The target is Mth938-like domain-containing protein: MIDSYRFGRIVIDGEEYTSDVIVYQDRVDGGWWRREGHTLRKEDLKDVLEGSPRLLIIGTGAYGRMKVPDETRRFIESRGIELQILKTGEACEAYNRLPDKEGAVAALHLTC

The starting binder is a nanobody, numbered sequentially along its chain: EVQLVESGGGLVQPGGSLTLSCAASGSTISTYAMAWYRQAPGKKRELVAGIGAGGITDYMDSVKGRFTISRDNAKNSVYLQMNSLRAEDTAVYYCAAIDESRPYLTSSDIYWGQGTLVTVSS

Computed backbone of the complex, before any changes:
């Protein structure tokens, strides 16, 4: 359950994170790092894609600054994964509103 | 609702410095995330720097180490210190605000200033 999201700050199940996160059904990875800070590459999603999620929600930052290139999008979709790309506030809402979080993962950029 | 007025733009030589100011009125900015955008002629408006209500900052890669965003809630103002200016920094600079008082930073309502022109030219 994502409790709140602010620029550079997210609270999930009562724990605060100030670095980018990947939210799984049963855990949070609080140290999500990307080689290019505002461009998402398939290599940045290795652990996520190994889990073969049914749904991946990408939060692109408060202002949507993180880019998801067509190459990355097509790679994810070629694995049969449903993909939603939203500004992070909307991504948080979409994740929380899921009736069932099984197989759903949220990768969230917290700043720009 | 907040109104934003930018100032401090002007003509500066390459390698020079400018400080942009954004004065807010109508609401205190203490619960707002603030940002600077810029738009060069013929280009899309692009995010330059952001600062959260709690003071966390982020920058586009091309300005890291040269630009500093800051806020002074007592003066209801946000600043952009621009150092080591380059010709490619020439643009109209806009202040922007999003209210963080809601549980999520999800408002589509971004409040914009009118812009201030920065020209970097020898």
């Amino acid at each position: 359950m994502i409790d709140s999201y602010r620029f550079g700050r997210i609270v999930i199940d009562g724990e605060e994170y100030t670095s980018d996160v990947i939210v799984y059904q049963d855990r949070v990875d609080g140290g999500w790092w990307r080689r290019e800070g505002h461009t998402l590459r398939k290599e940045d999603l290795k652990d996520v894609l190994e889990g073969s999620p049914r749904l991946l929600i990408i939060g692109t930052g408060a202002y949507g600054r993180m880019k998801v290139p067509d190459e990355t999008r097509r790679f994810i979709e070629s694995r049969g994964i449903e993909l939603q790309i939203l500004k992070t506030g909307e991504a948080c809402e979409a994740y929380n509103r899921l009736p069932d979080k099984e197989g759903a993962v949220a990768a969230l950029h917290l700043t720009c | 609702e907040v109104q934003l007025v930018e100032s401090g733009g002007g003509l500066v030589q390459p390698g020079g410095s400018l400080t942009l100011s954004c004065a807010a009125s109508g609401s205190t900015i203490s619960t707002y995330a603030m940002a600077w955008y810029r738009q060069a002629p013929g280009k899309k408006r692009e995010l330059v720097a952001g600062i959260g209500a709690g003071g966390i900052t982020d920058y586009m890669d091309s300005v890291k180490g040269r630009f500093t965003i800051s806020r002074d809630n007592a003066k209801n103002s946000v600043y952009l210190q621009m150092n080591s200016l380059r010709a490619e920094d020439t643009a109209v600079y806009y202040c922007a605000a999003i209210d963080e008082s809601r549980p999520y930073l999800t408002s589509s309502d971004i409040y914009w200033g009118q812009g201030t022109l920065v020209t970097v030219s020898s």

All structures and binding effects described here are computed; none has been measured.

Trial 1. What do the binder mutations D58Y in CDR2 and Y104K in CDR3 do together?

Result: Computed binding goes down. The binder's Asp58 hydrogen-bonds to target His38, Thr111 and the Cys112 backbone, while its Tyr104 lies against target Ile2, Ser4, Cys92 and Glu93. The variant has no reliable pose, and either mutation could be responsible. The starting nanobody remains the working design.

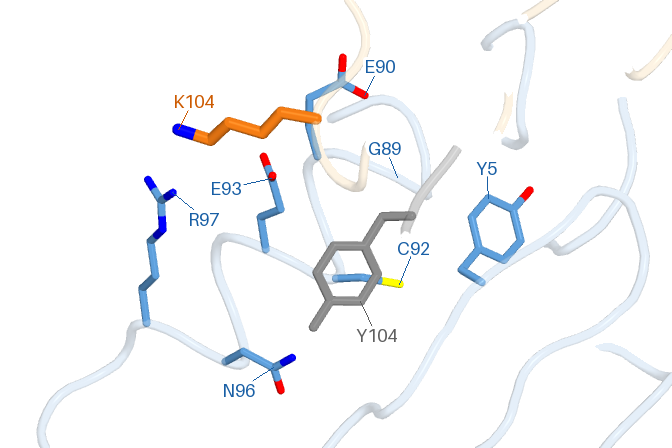
Y104K overlaid on the earlier pose, with the old side chain gray, the new one orange and target residues, including Cys92, Glu93 and Asn96, blue. Each close-up shows one of several predicted models, with close polar atoms joined by dashes; some don't hold up in repeat predictions, and the text doesn't count them.

Trial 2. How does D58V fare on its own?

Result: It is expected to reduce affinity. Valine's side chain cannot make the aspartate's hydrogen bonds, a likely cause, although the new contacts are uncertain. Asp58 stays in the binder.

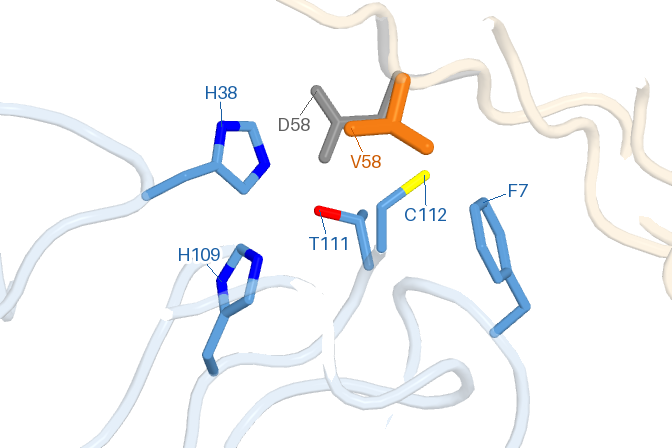
D58V overlaid on the earlier pose, near target His38, Thr111 and Cys112.

Trial 3. What happens with G52I in CDR2?

Result: The nanobody is less likely to bind, by the model. Its Gly52 only grazes target Phe7. The variant cannot be placed with confidence, but a branched side chain may crowd this spot or bend the loop. Glycine is retained.

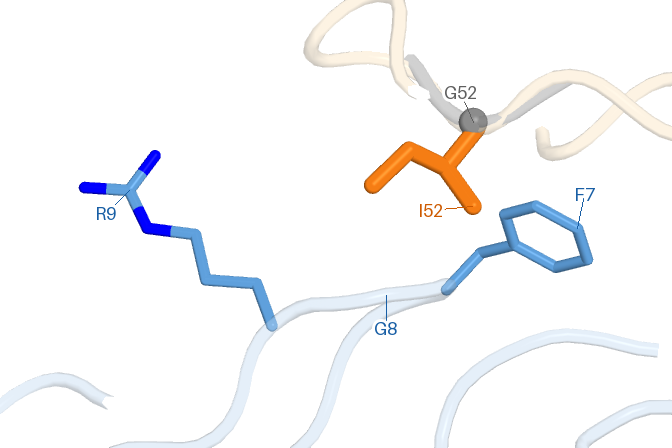
G52I overlaid on the earlier pose, beside target Phe7, Gly8 and Arg9.

Trial 4. What follows from pairing G54W in CDR2 with T106V in CDR3?

Result: The pair is predicted to boost binding, and both mutations enter the working design. The binder's Gly54 has no lasting contact, whereas Trp54 rests against target Arg6 and Arg9. Binder Thr106 touches target Gly89 and Glu90, and valine keeps only the Gly89 contact. Aromatic rings pair well with arginine's flat, charged group, which could explain the gain, but neither mutation is tested alone.

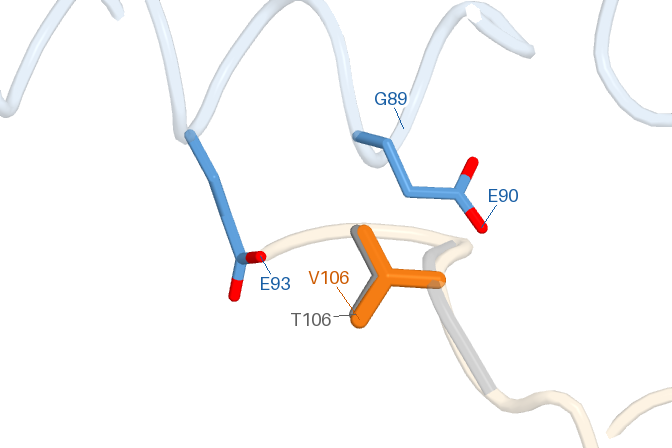
T106V with target Gly89, Glu90 and Glu93.

Trial 5. How does the design respond to E100W in CDR3?

Result: Computed binding goes down sharply, so the mutation is dropped. The binder's Glu100 lies along target Arg6 and hydrogen-bonds to the target backbone at Phe7. Tryptophan gives no dependable pose, plausibly because it replaces a negative charge beside arginine with a bulky ring.

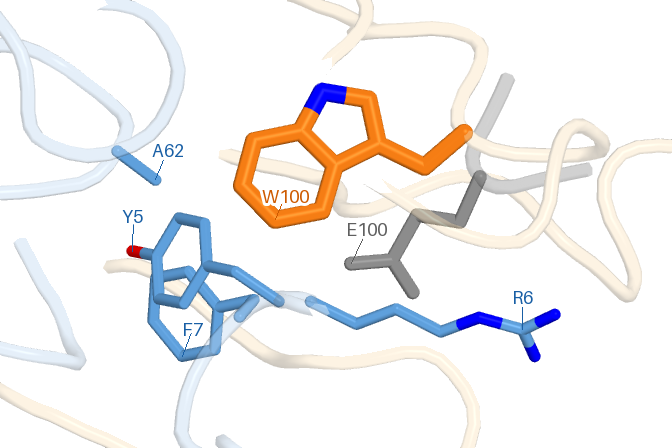
E100W with target Tyr5, Arg6, Phe7 and Ala62.

Trial 6. What is the effect of G50M in CDR2?

Result: It is predicted to diminish binding and is set aside. The binder's Gly50 sits just within reach of target Phe7, Tyr63 and Cys112. There may be too little room for methionine, though no trustworthy structure shows this.

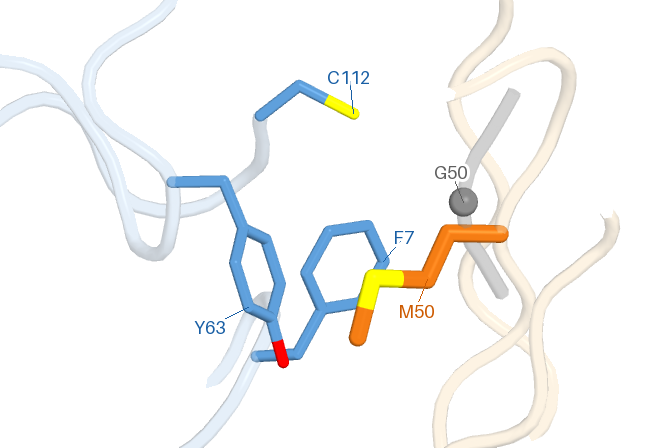
G50M among target Phe7, Tyr63 and Cys112.

Trial 7. What does a charged mutation in CDR2, G52E, do?

Result: It is expected to reduce affinity greatly and is not kept. The glycine's light touch on target Phe7 gives way to an uncertain pose. Since hydrophobic isoleucine also loses here, the position probably needs glycine's small size or backbone freedom, and charge may add a further cost.

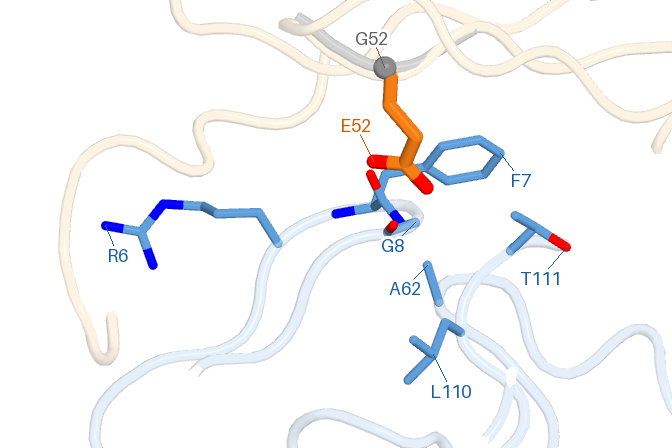
G52E overlaid on the earlier pose, near target Arg6, Phe7, Gly8 and Thr111.

Trial 8. How does D58Q compare with the working design?

Result: By the model, the variant is much less likely to bind, and it is discarded. Glutamine can form hydrogen bonds, yet it finds no settled arrangement against target His38, Thr111 and Cys112. Polarity alone seems insufficient, so aspartate's charge or shorter reach may matter.

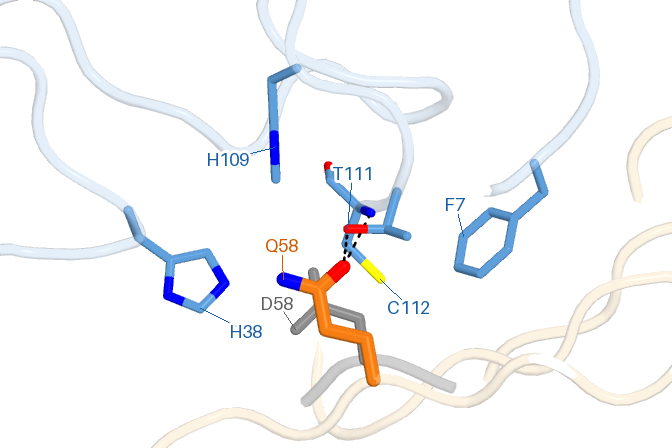
D58Q with target His38, His109, Thr111 and Cys112.

Trial 9. What comes of combining I56Y in CDR2 with L105Y in CDR3?

Result: Computed binding goes down, and neither mutation is adopted. The binder's Ile56 rests on target Gly8. Its Leu105 nestles against target Tyr5, Phe7 and Ala62 and shares a backbone hydrogen bond with that tyrosine. With the new contacts unresolved, the loss cannot be assigned to either position.

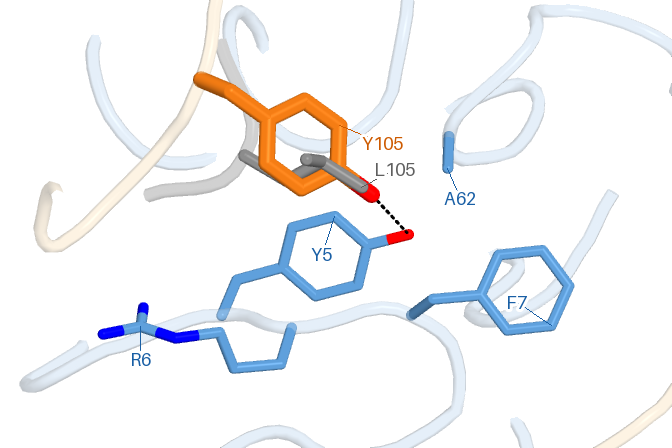
L105Y with target Tyr5, Arg6, Phe7 and Ala62.

Trial 10. What does D58V do now that the binder carries Trp54 and Val106?

Result: It is predicted to diminish binding severely, so aspartate stays. Valine again removes the side-chain hydrogen bonds to target His38, Thr111 and Cys112, and no firm pose emerges. The adopted mutations apparently cannot make up for that loss.

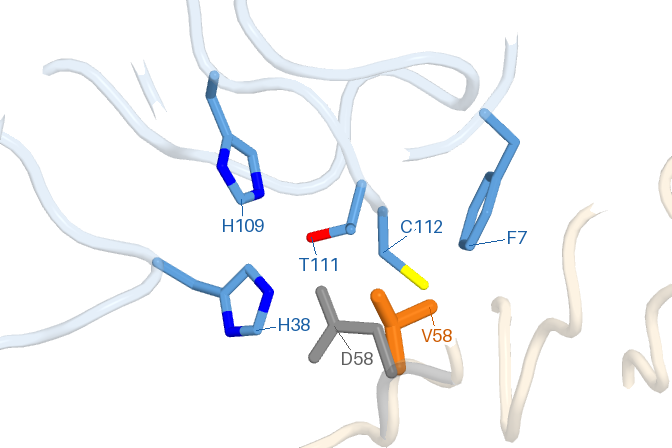
D58V overlaid on the earlier pose, beside target Phe7, His38, Thr111 and Cys112.

Trial 11. What happens when Y104F removes a hydroxyl group from CDR3?

Result: The mutation is expected to enhance affinity and joins the working design. The binder gives up Tyr104's hydrogen bonds to target Asn96 and the Ile2 backbone, along with a contact to Gly89. The new ring still meets target Ile2, Ser4, Cys92 and Glu93, and adds Asp3 and Tyr5. Nearby, binder Ser107 gains hydrogen bonds to target Lys87 and the Ala62 backbone. Better seating of the ring and loop may outweigh the lost bonds.

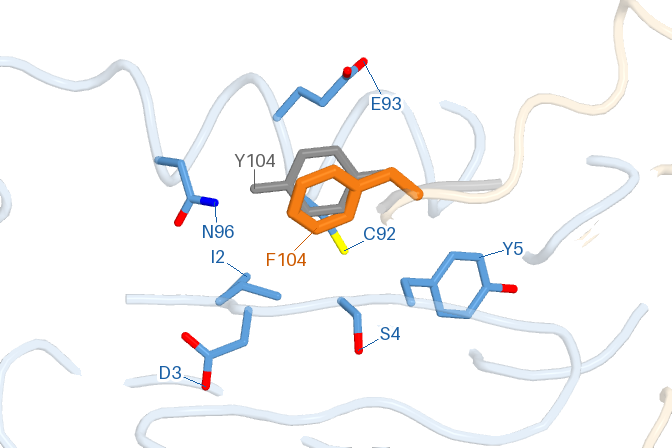
Y104F among target Ile2, Asp3, Ser4, Tyr5, Cys92, Glu93 and Asn96.

Trial 12. How does I51F in CDR2 fare?

Result: Computed binding goes down steeply, and isoleucine is retained. The binder's Ile51 merely brushes target Phe7, and the variant's placement is unclear, so the contacts do not explain so large a drop.

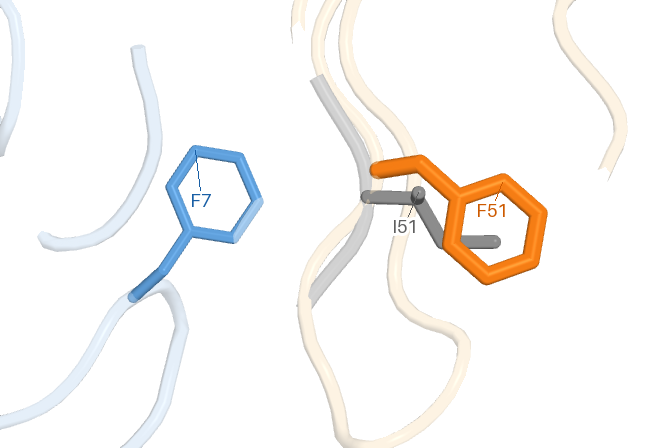
I51F beside target Phe7.

Trial 13. What about G50L, one position earlier?

Result: The nanobody becomes far less likely to bind, by the model, and keeps its glycine. That residue skims target Phe7 and Cys112, while leucine, like methionine, yields no convincing pose. Both trials suggest that a faint contact at glycine need not mean there is space to fill.

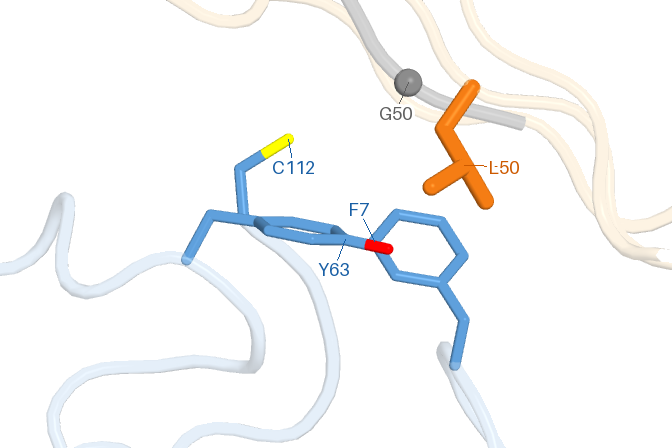
G50L with target Phe7, Tyr63 and Cys112.

Trial 14. What is the effect of S107K in CDR3?

Result: It is expected to reduce affinity and is left out. Serine's hydrogen bonds to target Ala62 and Lys87 disappear, and lysine finds no stable partner. Binder Ala33 gains contact with target Phe7, but binder Leu105 loses its backbone bond to target Tyr5 and its contacts with Phe7 and Ala62. The serine may help hold the loop in place.

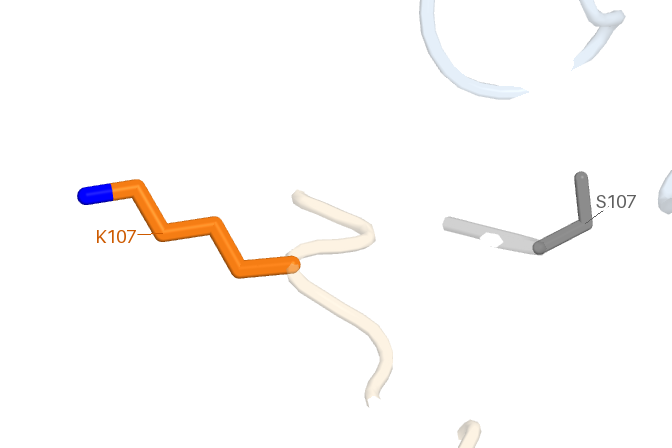
S107K with the old binder overlaid on the new pose and no target residue near enough to draw.

Trial 15. How does the design respond to P103T in CDR3?

Result: The mutation is predicted to diminish binding strongly, so proline stays. Threonine preserves the backbone hydrogen bond with target Tyr5 and adds contact with target Ser4, but binder Ser107 loses its bond to target Ala62. These modest changes explain little of the drop; proline's ring may be needed to stiffen the loop.

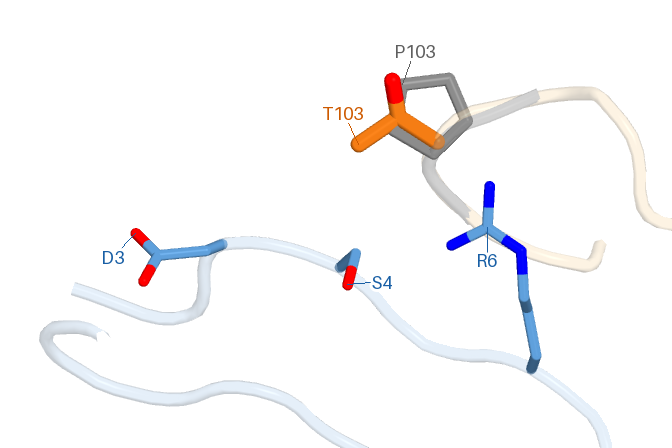
P103T with target Asp3, Ser4 and Arg6.

Trial 16. What do G52V in CDR2 and E100M in CDR3 do together?

Result: Computed binding goes far down, and both are rejected. The binder loses its glycine beside target Phe7 and the glutamate that engages target Arg6 and the Phe7 backbone. No reliable pose remains. Both positions have already resisted single mutations, so either could contribute.

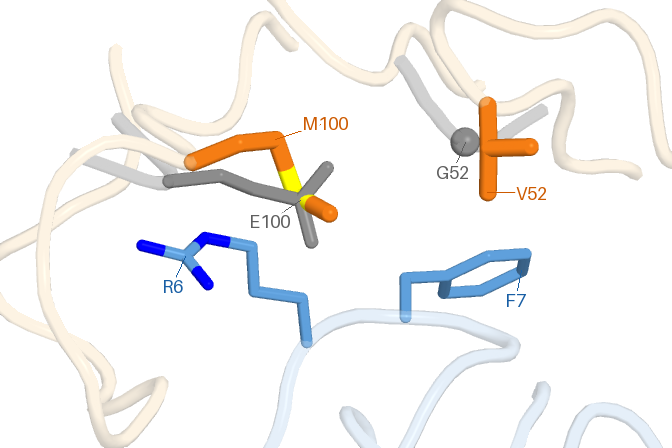
E100M and G52V with target Arg6 and Phe7.

Trial 17. What happens when S107G removes a CDR3 side chain?

Result: The variant is less likely to bind, by the model, and is not carried forward. Glycine keeps neither of serine's target partners, Ala62 and Lys87. Binder Phe104 picks up target Gly89, and binder Val106 picks up Gly89 and Glu90. However, backbone hydrogen bonds vanish from binder Arg102 to target Arg6, and from binder Pro103 and Leu105 to target Tyr5. As with lysine, replacing serine appears to unsettle the neighbouring backbone.

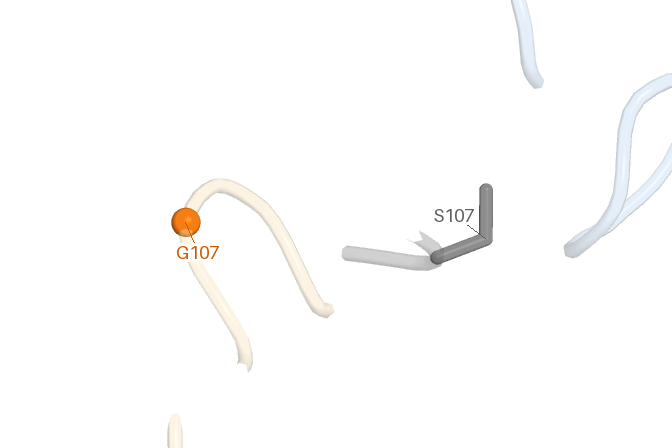
S107G with the old binder overlaid on the new pose and no target residue within drawing range.

Trial 18. What follows from D58L in CDR2 combined with F104H in CDR3?

Result: The pair is expected to reduce affinity substantially, leaving the working design unchanged. Leucine cannot reproduce aspartate's bonds to target His38, Thr111 and Cys112, and histidine is a smaller, more polar ring for the patch around target Ile2 and Cys92. The pose is uncertain. Losing the aspartate could suffice, so histidine's own effect is unknown.

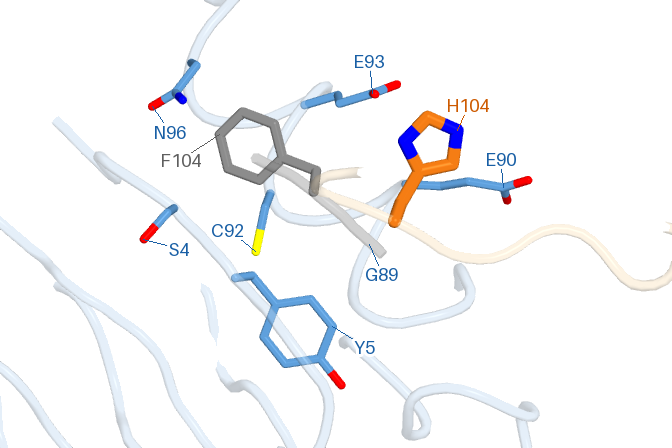
F104H with target Ser4, Tyr5, Cys92, Glu93 and Asn96.

Trial 19. How does L105F in CDR3 fare?

Result: Computed binding goes up sharply, and the mutation enters the working design. Phenylalanine keeps leucine's backbone bond to target Tyr5 and its contacts with Tyr5 and Ala62, while trading target Arg6 and Phe7 for Tyr63. Binder Ser107 also reaches Tyr63, and the binder's framework Asp61 gains a hydrogen bond to target His38. A nonpolar ring probably suits the neighbouring tyrosines. The loss in trial 9 may therefore reflect the extra hydroxyl of L105Y or the accompanying I56Y.

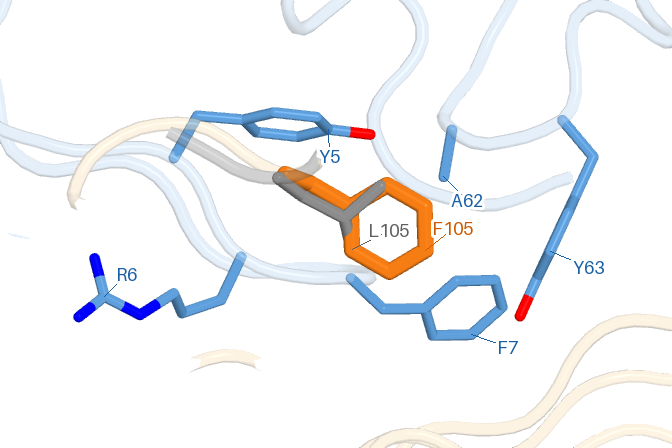
L105F with target Tyr5, Arg6, Phe7, Ala62 and Tyr63.

The best design overall carries G54W, Y104F, L105F and T106V, and is predicted to bind far better than the start: EVQLVESGGGLVQPGGSLTLSCAASGSTISTYAMAWYRQAPGKKRELVAGIGAWGITDYMDSVKGRFTISRDNAKNSVYLQMNSLRAEDTAVYYCAAIDESRPFFVSSDIYWGQGTLVTVSS

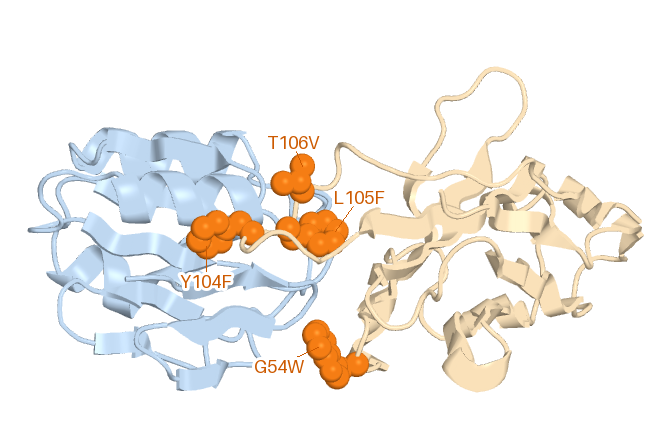
The whole final complex, with the target pale blue, the binder pale orange and the side chains from G54W, Y104F, L105F and T106V as orange spheres.

Against this target, the predictions favor a CDR3 whose backbone hydrogen-bonds to target Tyr5 and Arg6 and which presents nonpolar aromatic rings. Phenylalanine at binder position 104 covers target Ile2 to Tyr5, Cys92 and Glu93, and another at 105 meets target Tyr5, Ala62 and Tyr63. The binder's rigid Pro103 and small, hydrogen-bonding Ser107 appear to support that arrangement.

They also favor acidic side chains at binder Asp58, facing target His38, Thr111 and Cys112, and at binder Glu100, beside target Arg6. The binder's Trp54, lying on target Arg9, and Val106 are supported only as a pair. Its hydrophobic Leu47, Met60 and Ile98 cover the target patch of Tyr63, Arg65 and Cys112, though no trial varies them.

The predictions argue against replacing either acid, adding bulk at binder Gly50, Ile51 or Gly52, and gaining scattered contacts at the expense of CDR3's backbone bonds to the target.